Engineer: The target is an Lrp/AsnC family transcriptional regulator from Actinomycetota.

Target sequence: MSMPVAELDATDRQILDLLIEDGRRSVREIADLVGLSPSPVRRRIERLENQGVIVGYTAVVDESRLGNTFEAFAELRFAGNTEVSEITASAKDIPEVIAIYTVAGDPDAIVHFKVSNLRHLHSLIDLIRRDGHVIGTKTLMVLDSWQRGTPSP

Starting minibinder sequence: SRARLRAAFDRFSADVQRVLREHAENASPDQQRRVGAIAQILLRRAASGKQGPFTVYVDFDALTDAGLDAVRRLFALYDEHQREARRLQ

In silico complex, binder last:
Amino acid sequence: MSMPVAELDATDRQILDLLIEDGRRSVREIADLVGLSPSPVRRRIERLENQGVIVGYTAVVDESRLGNTFEAFAELRFAGNTEVSEITASAKDIPEVIAIYTVAGDPDAIVHFKVSNLRHLHSLIDLIRRDGHVIGTKTLMVLDSWQRGTPSP
Amino acid sequence: SRARLRAAFDRFSADVQRVLREHAENASPDQQRRVGAIAQILLRRAASGKQGPFTVYVDFDALTDAGLDAVRRLFALYDEHQREARRLQ
Repeated sequence: MSMPVAELDATDRQILDLLIEDGRRSVREIADLVGLSPSPVRRRIERLENQGVIVGYTAVVDESRLGNTFEAFAELRFAGNTEVSEITASAKDIPEVIAIYTVAGDPDAIVHFKVSNLRHLHSLIDLIRRDGHVIGTKTLMVLDSWQRGTPSP
Repeated sequence: SRARLRAAFDRFSADVQRVLREHAENASPDQQRRVGAIAQILLRRAASGKQGPFTVYVDFDALTDAGLDAVRRLFALYDEHQREARRLQ
């Protein structure tokens, strides 16, 4: 089930674009750029946050500066009529799991991992397999990547 | 320079062969084939000079602890080589 599309006017979109580009922009700076006073800009941002259009703010980190990081996508194949929610419940307590994707066809799901070392990744995949609902895994290790809007080394 | 890139690859290749030899000392033929296949993928990629998106399948259930350690060492060597190759271009 999809969430309804939020109704955004042109000013809302301008404000969003500015925050997407730099989430540290002050209300005053945004107001100057869009040609409004700070009060209506603040109210628009608050509304966008309350509506869930803005879900949060975060730092974008070059994790290689923090140490070695391995990135992987594990393809999961489930037993029988396993519910995806059962798999995601066990995986959500693993901080190295970045995301879980339900896919149509084969595999049944894909888990996105970021870990500090390969042995740890192996143990996490083993942990997911011990659930008994996962009958097969196949892991893609990411050795280089490109992503729009993400800093590159 | 082409000469410096070739020298870097030769060092990488030699290091890969050393890892494979050390692993093979106590590895079954099946484990040797599995680790060797990963090594060949990395060598071919490095020889191509290509940078950018690249992934390798690893069957963790099929590797022994020694095989996993060898793969870890191969990935570290590859990463170091690709960084060096990027600097030399």

Every structure and binding outcome here is predicted by a model rather than measured.

What happens when binder Leu68, in the third helix, goes to Ile?

Analyst: By the model, binding is about as likely as before. Leu68 lies against target Leu118, Arg119 and His122, and Ile keeps Leu118 and His122. A hydrophobic side chain of the same size seems an adequate stand-in. The starting design remains the current lead.

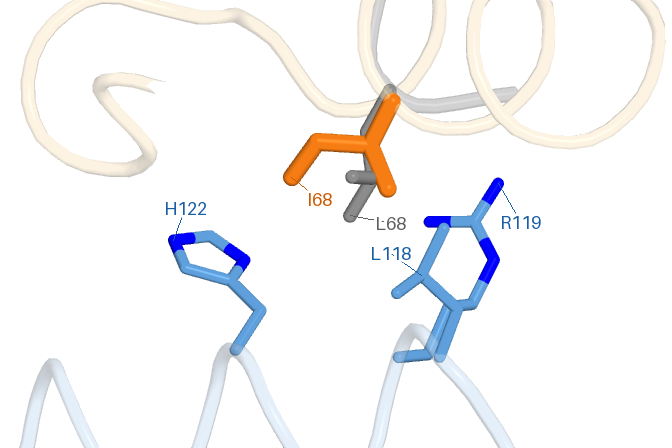
Binder Leu68 to Ile near target Leu118, Arg119 and His122, with the old side chain gray, the new one orange and target residues blue. The close-ups each come from a single predicted structure, whose polar contacts are dashed; the text follows the consensus of the predictions, so the two can differ.

Engineer: How does Val56 to Trp fare, in the binder's first strand?

Analyst: It is predicted to be far less likely to bind. Val56 pairs its backbone with target Met141 and rests against Leu143, whereas the variant cannot be placed reliably. The large indole may fit poorly where the two strands meet.

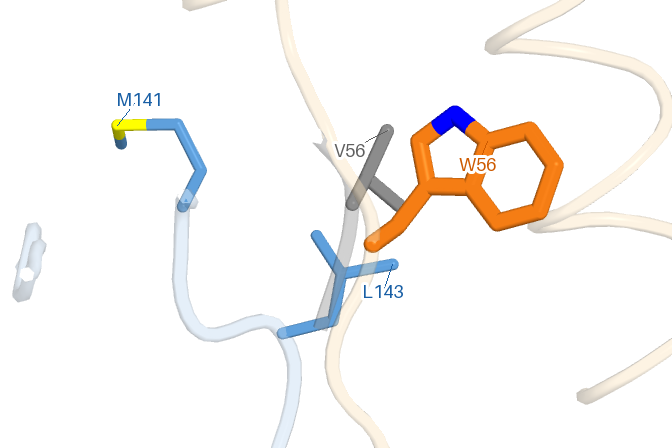
Binder Val56 to Trp, with target Met141 and Leu143.

Engineer: What about Pro53 to Val, Val58 to Leu and Phe60 to Trp, in the loops flanking that strand?

Analyst: The model makes this variant less likely to bind. In the current lead, Pro53 touches target Ser145, Val58 forms a backbone hydrogen bond with target Thr139, and Phe60 sits among target Leu118, Leu121, His122, Ile125, Thr139 and Met141. No dependable complex emerges for the variant. Crowding is plausible, but no single substitution can be blamed.

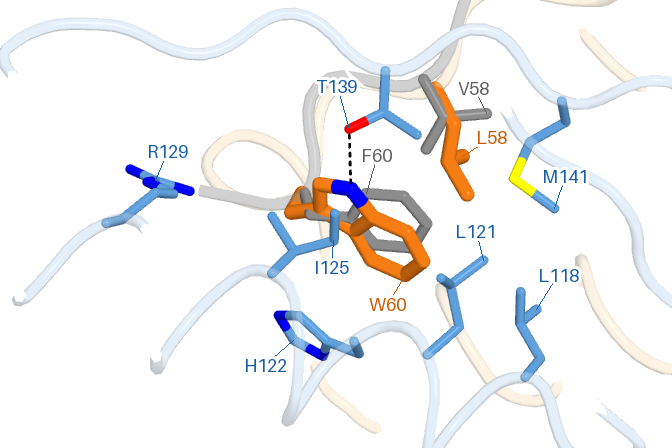
Binder Phe60 to Trp and Val58 to Leu, with target residues including Leu118, His122, Thr139 and Met141.

Engineer: And Val56 to Ser?

Analyst: Binding becomes less likely in the prediction, and the binder's placement is uncertain. Ser could in principle make the same backbone bond to target Met141, so the cost probably comes from taking Val's hydrophobic, strand-favoring side chain away from target Leu143.

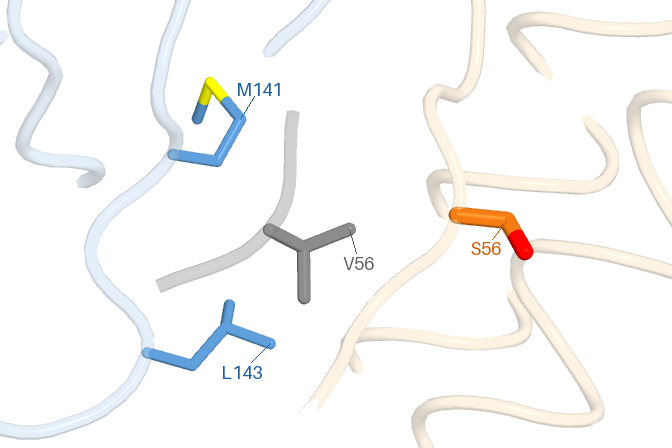
Binder Val56 to Ser, laid onto the earlier design's pose beside target Met141 and Leu143.

Engineer: What does Phe60 to Ser do?

Analyst: It leaves the design far less likely to bind, by the model, with no trustworthy pose. Phe60 occupies a largely hydrophobic pocket between the target helix carrying Leu121 and the strand carrying Met141. A small polar side chain would presumably leave that space unfilled.

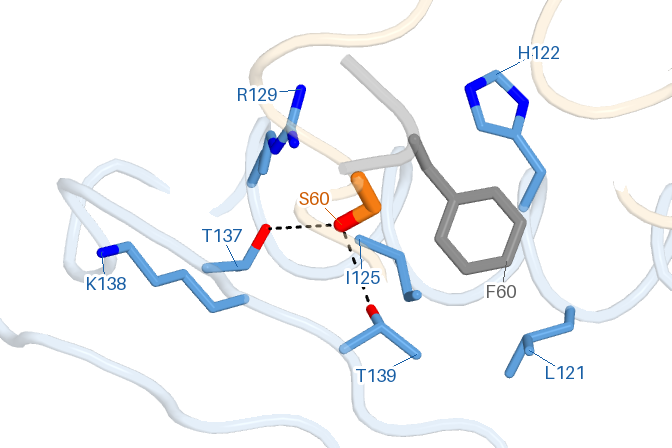
Binder Phe60 to Ser, with target residues including Leu121, His122, Ile125 and Thr139.

Engineer: Suppose Pro53 to Tyr comes with Leu68 to Trp and Asp69 to Gln.

Analyst: Predicted binding is much less likely. In the current lead, Pro53 meets target Ser145, Leu68 lies along the target helix, and Asp69 only grazes target Arg119. Trp may be too bulky against that helix, though combined substitutions and an unresolved pose leave the cause open.

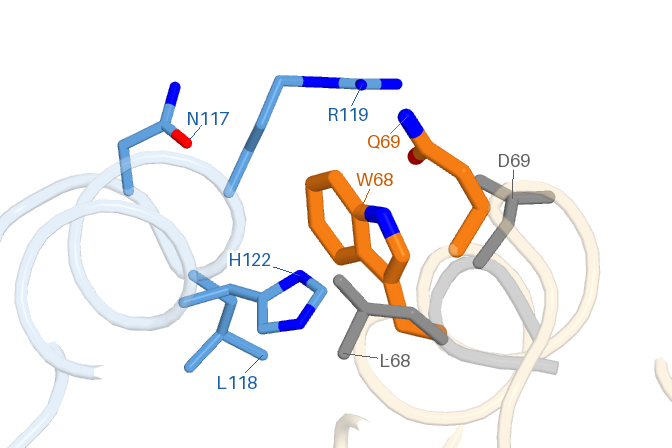
Binder Leu68 to Trp and Asp69 to Gln, with target Asn117, Leu118, Arg119 and His122.

Engineer: How about Arg72 to Thr, in the third helix?

Analyst: This variant is more likely to bind, by the model, and becomes the current lead. Arg72 hardly reaches target Leu118. Thr hydrogen-bonds to that residue's backbone and nestles against target Phe70 and Asn117, while binder Val71 gains contact with Leu118. The shorter side chain probably lets the helix settle closer.

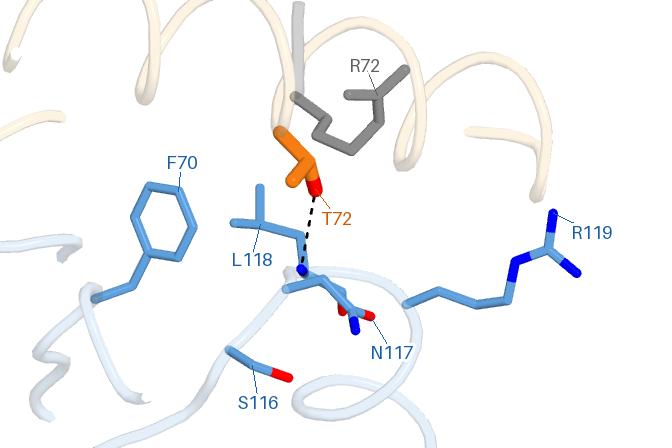
Binder Arg72 to Thr, with target residues including Phe70, Asn117 and Leu118.

Engineer: With Thr72 carried forward, what comes of Phe54 to Ser and Thr55 to Trp in the strand, plus Asp69 to Glu?

Analyst: The model rates it less likely to bind. Ser54 keeps the backbone bonds to target Leu143 and Asp144 but loses Phe's packing against Leu143. Trp55 touches target Leu140 instead of Met141 and Val142. Glu69 preserves the salt bridge that Asp69 now makes with target Arg119. Despite gains elsewhere, binder Asp65, Leu68 and Thr72 each lose some contact, suggesting a shifted interface.

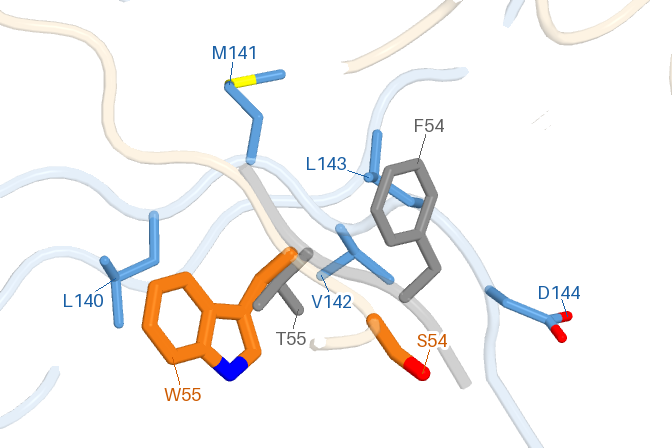
Binder Phe54 to Ser and Thr55 to Trp, with target Leu140 through Asp144.

Engineer: What about Leu68 to Gln, Asp69 to Trp and Val71 to Leu, all in the third helix?

Analyst: Together they make binding far less likely in the model. Gln68 hydrogen-bonds to target His122 but gives up Leu118 and Arg119. Trp69 loses the salt bridge, Leu71 only brushes target Leu118, and binder Thr72 loses its hydrogen bond. The helix appears to loosen, though each substitution's share is unknown.

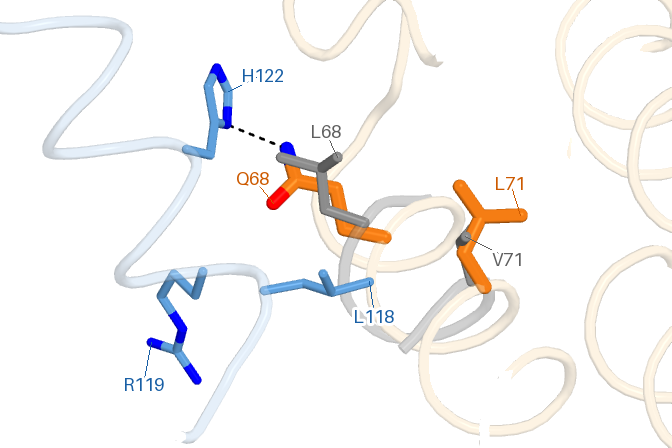
Binder Leu68 to Gln and Val71 to Leu, with target Leu118, Arg119 and His122.

Engineer: And Leu68 to Glu alone?

Analyst: That is predicted to be less likely to bind. Like Gln, Glu hydrogen-bonds to target His122 and lets go of Leu118 and Arg119. Binder Thr72 also loses its contact with target Asn117 and its bond to Leu118. A new polar interaction apparently cannot replace the hydrophobic packing here.

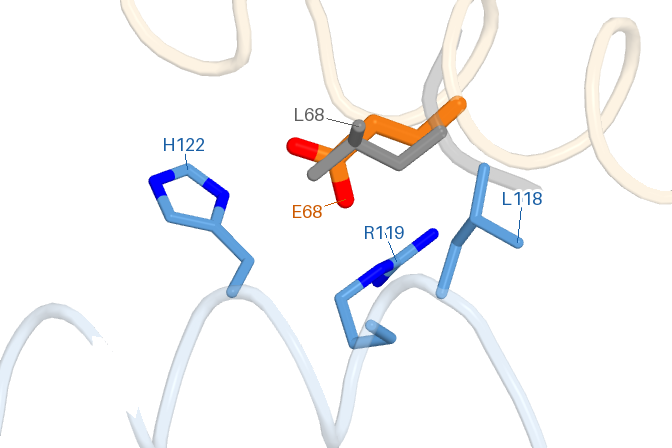
Binder Leu68 to Glu, with target Leu118, Arg119 and His122.

Engineer: What is the effect of Tyr57 to His, in the strand?

Analyst: The computed likelihood of binding is essentially unchanged, so the current lead stays. Both rings lie against target Lys138, and His also reaches Leu140. The position seems not to need Tyr specifically.

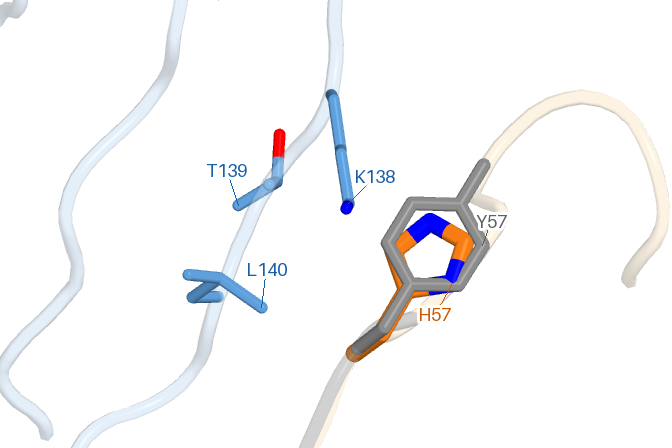
Binder Tyr57 to His, with target Lys138, Thr139 and Leu140.

Engineer: How does Leu68 to Ala compare?

Analyst: It is far less likely to bind, according to the model, which finds no convincing arrangement for it. A methyl group is probably too short to cover target Leu118, Arg119 and His122 as Leu does. Size seems to matter along with nonpolar character.

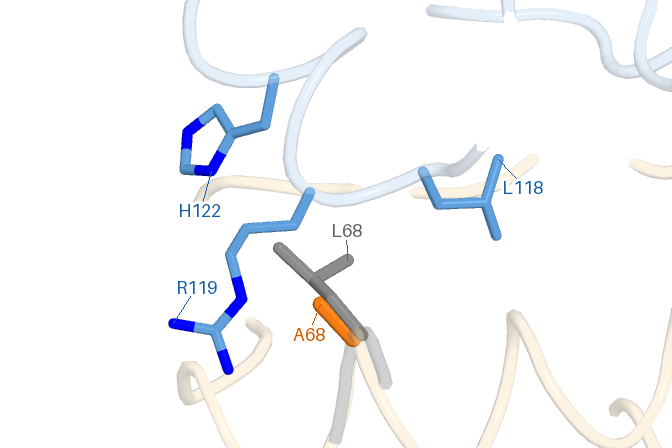
Binder Leu68 to Ala, with target Leu118, Arg119 and His122.

Engineer: Take Tyr57 to Leu and Val58 to Glu, together with Phe75 to Leu in the third helix.

Analyst: Binding is less likely, by the model. Val58 touches target Leu118 and Met141, but Glu58 makes no lasting contact. The strand pairing slips: target Thr139 bonds to binder Leu57 instead of position 58, and target Leu143 to binder Pro53 instead of Phe54. Leu75 keeps target Phe70 and Met141 but loses Leu118 and Leu143. Both the charge beside a hydrophobic patch and the missing ring could contribute.

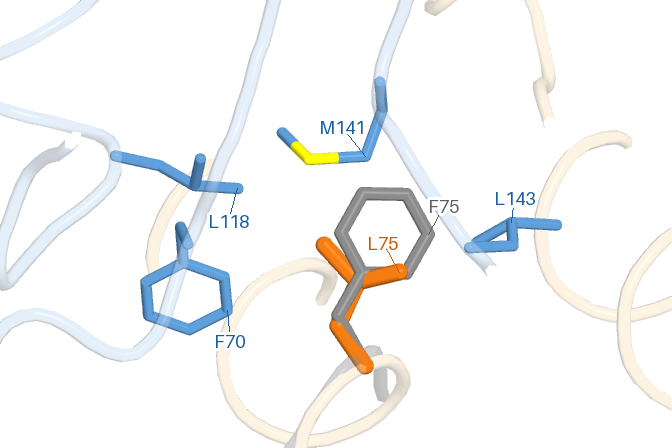
Binder Phe75 to Leu, with target Phe70, Leu118, Met141 and Leu143.

Engineer: What if Phe75 to Leu comes instead with Gly52 to Gln and Pro53 to Lys, in the loop before the strand?

Analyst: The prediction is a design far less likely to bind. In the current lead, Gly52's backbone bonds to target Asp144, Pro53 skims Asp144 through Trp146, and Phe75 spans the hydrophobic patch. The variant has no reliable pose, so contacts cannot show which change matters most.

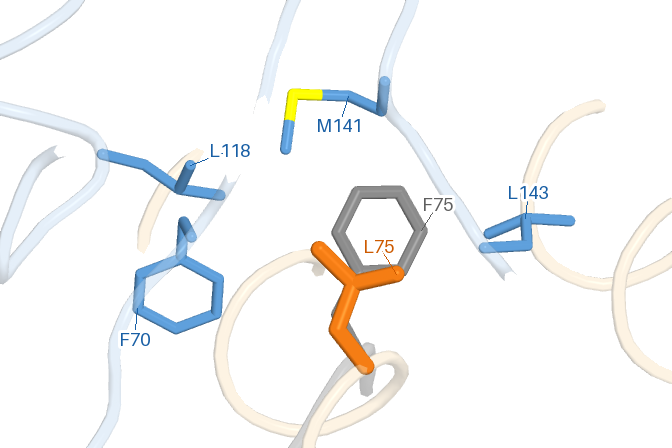
Binder Phe75 to Leu, among target Phe70, Leu118, Met141 and Leu143.

Engineer: And Tyr78 to Arg, further along the third helix?

Analyst: It comes out less likely to bind in the model. Arg keeps Tyr's contact with target Leu143, adding a hydrogen bond to its backbone and a salt bridge with Asp144. However, binder Thr72 loses target Asn117 and its bond to Leu118. The local gains may come at the expense of how the helix sits.

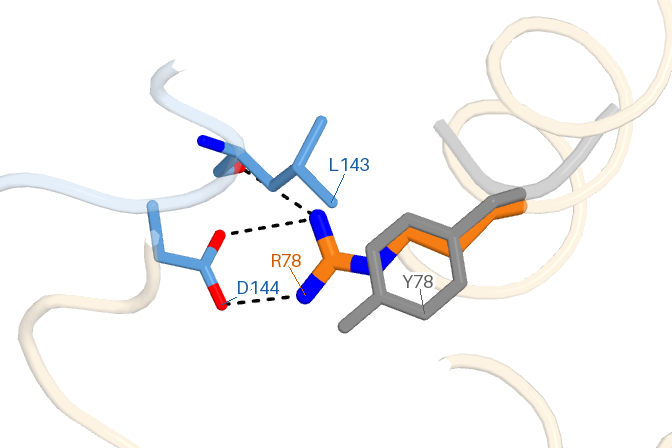
Binder Tyr78 to Arg, with target Leu143 and Asp144.

Engineer: What does Phe60 to Leu do?

Analyst: The model finds it more likely to bind, making it the current lead. Leu retains target Leu118, Leu121, His122 and Thr139 while giving up Ile125 and Met141, and binder Asp61 gains a hydrogen bond to target His122. A somewhat smaller hydrophobic side chain may let the loop sit better while still occupying the pocket, which Ser presumably cannot do.

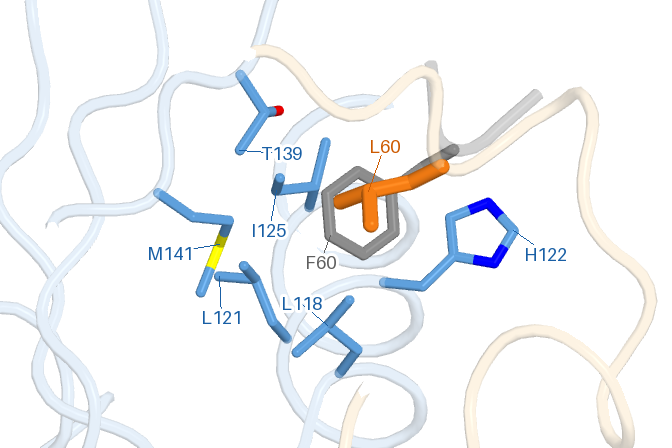
Binder Phe60 to Leu, with target Leu118, Leu121, His122, Ile125, Thr139 and Met141.

Engineer: Keeping Leu60 and Thr72, what about Tyr57 to Glu, with Asp79 to Lys and Gln82 to Met in the third helix?

Analyst: Binding is predicted to be more likely, and this variant takes over as the current lead. Asp79 has no stable contact, whereas Lys hydrogen-bonds to the backbone of target Thr69 and lies against Phe70. Glu57 keeps target Lys138 and Leu140 but drops Thr139, and Met82 loses Gln's faint contact with target Asp144. Lys79 is a plausible contributor, as is Glu57's charge near Lys138, but neither is tested alone.

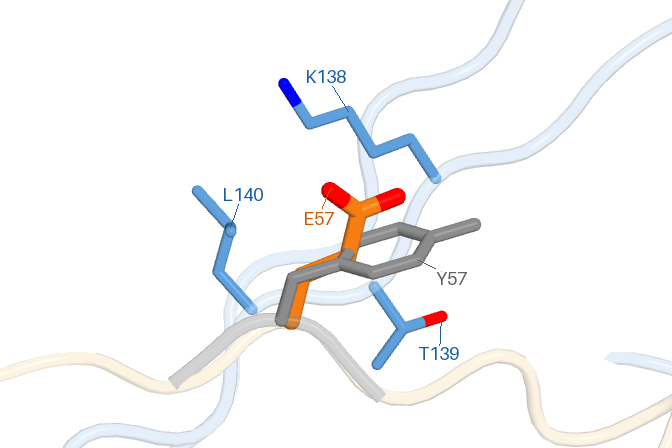
Binder Tyr57 to Glu, with target Lys138, Thr139 and Leu140.

Engineer: On that background, how do Val56 to Trp, Asp69 to Glu and, late in the third helix, Arg83 to Leu fare?

Analyst: They make the design less likely to bind, by the model. Trp56 keeps the backbone bond to target Met141 but loses Leu143. Glu69 no longer bridges to target Arg119, and Leu83 loses Arg's marginal contact with target Ser64. Glu69 holds that bridge in an earlier variant, so its loss here may depend on the accompanying substitutions.

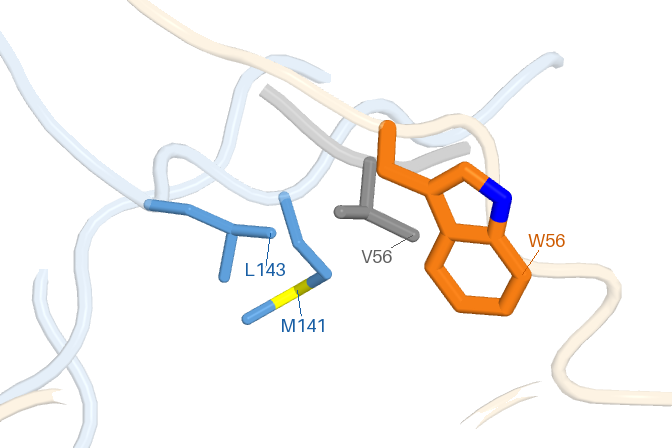
Binder Val56 to Trp, beside target Met141 and Leu143.

Engineer: Which design ranks highest overall?

Analyst: The one combining Tyr57 to Glu, Phe60 to Leu, Arg72 to Thr, Asp79 to Lys and Gln82 to Met. By the model, it is far more likely to bind than the starting design, and its interface is predicted with confidence.

Final sequence: SRARLRAAFDRFSADVQRVLREHAENASPDQQRRVGAIAQILLRRAASGKQGPFTVEVDLDALTDAGLDAVTRLFALYKEHMREARRLQ

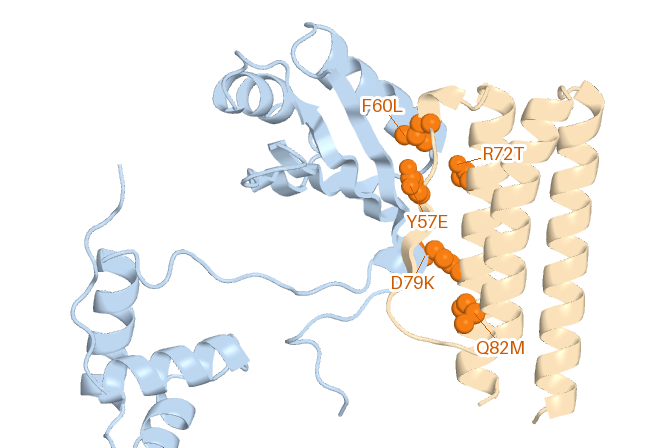
The whole final complex, with the target pale blue, the binder pale orange and side chains that differ from the start as orange spheres.

Engineer: So what does this target want from a binder?

Analyst: The predictions favor a paired strand alongside a closely seated helix. Binder Phe54, Val56 and Val58 make backbone bonds along target Thr139 to Asp144, with hydrophobic side chains covering Met141 and Leu143. Binder position 57 is more permissive, accepting Tyr, His or, in combination, Glu. At binder position 60, Leu is preferred to Phe for the pocket by target Leu121 and His122.

On the binder helix, they favor Leu or Ile at 68 and Thr at 72, which reaches the backbone of target Leu118. The best design also keeps Val71 and Phe75 on the hydrophobic surface around that residue, with Tyr78 against target Leu143 and Lys79 by target Thr69 and Phe70. Salt bridges surround this core: binder Asp61 with target Arg129, binder Asp65 and Asp69 with target Arg119, and binder Arg86 with target Asp144.

The predictions disfavor Trp or Ser at binder position 56, Ser at 60, Ala or Glu at 68, and Arg at 78. Replacing Phe54, Val58 or Phe75 also looks risky, though that evidence comes only from combined substitutions. Added polar bonds are not favored when they come with lost hydrophobic packing or a loosened Thr72.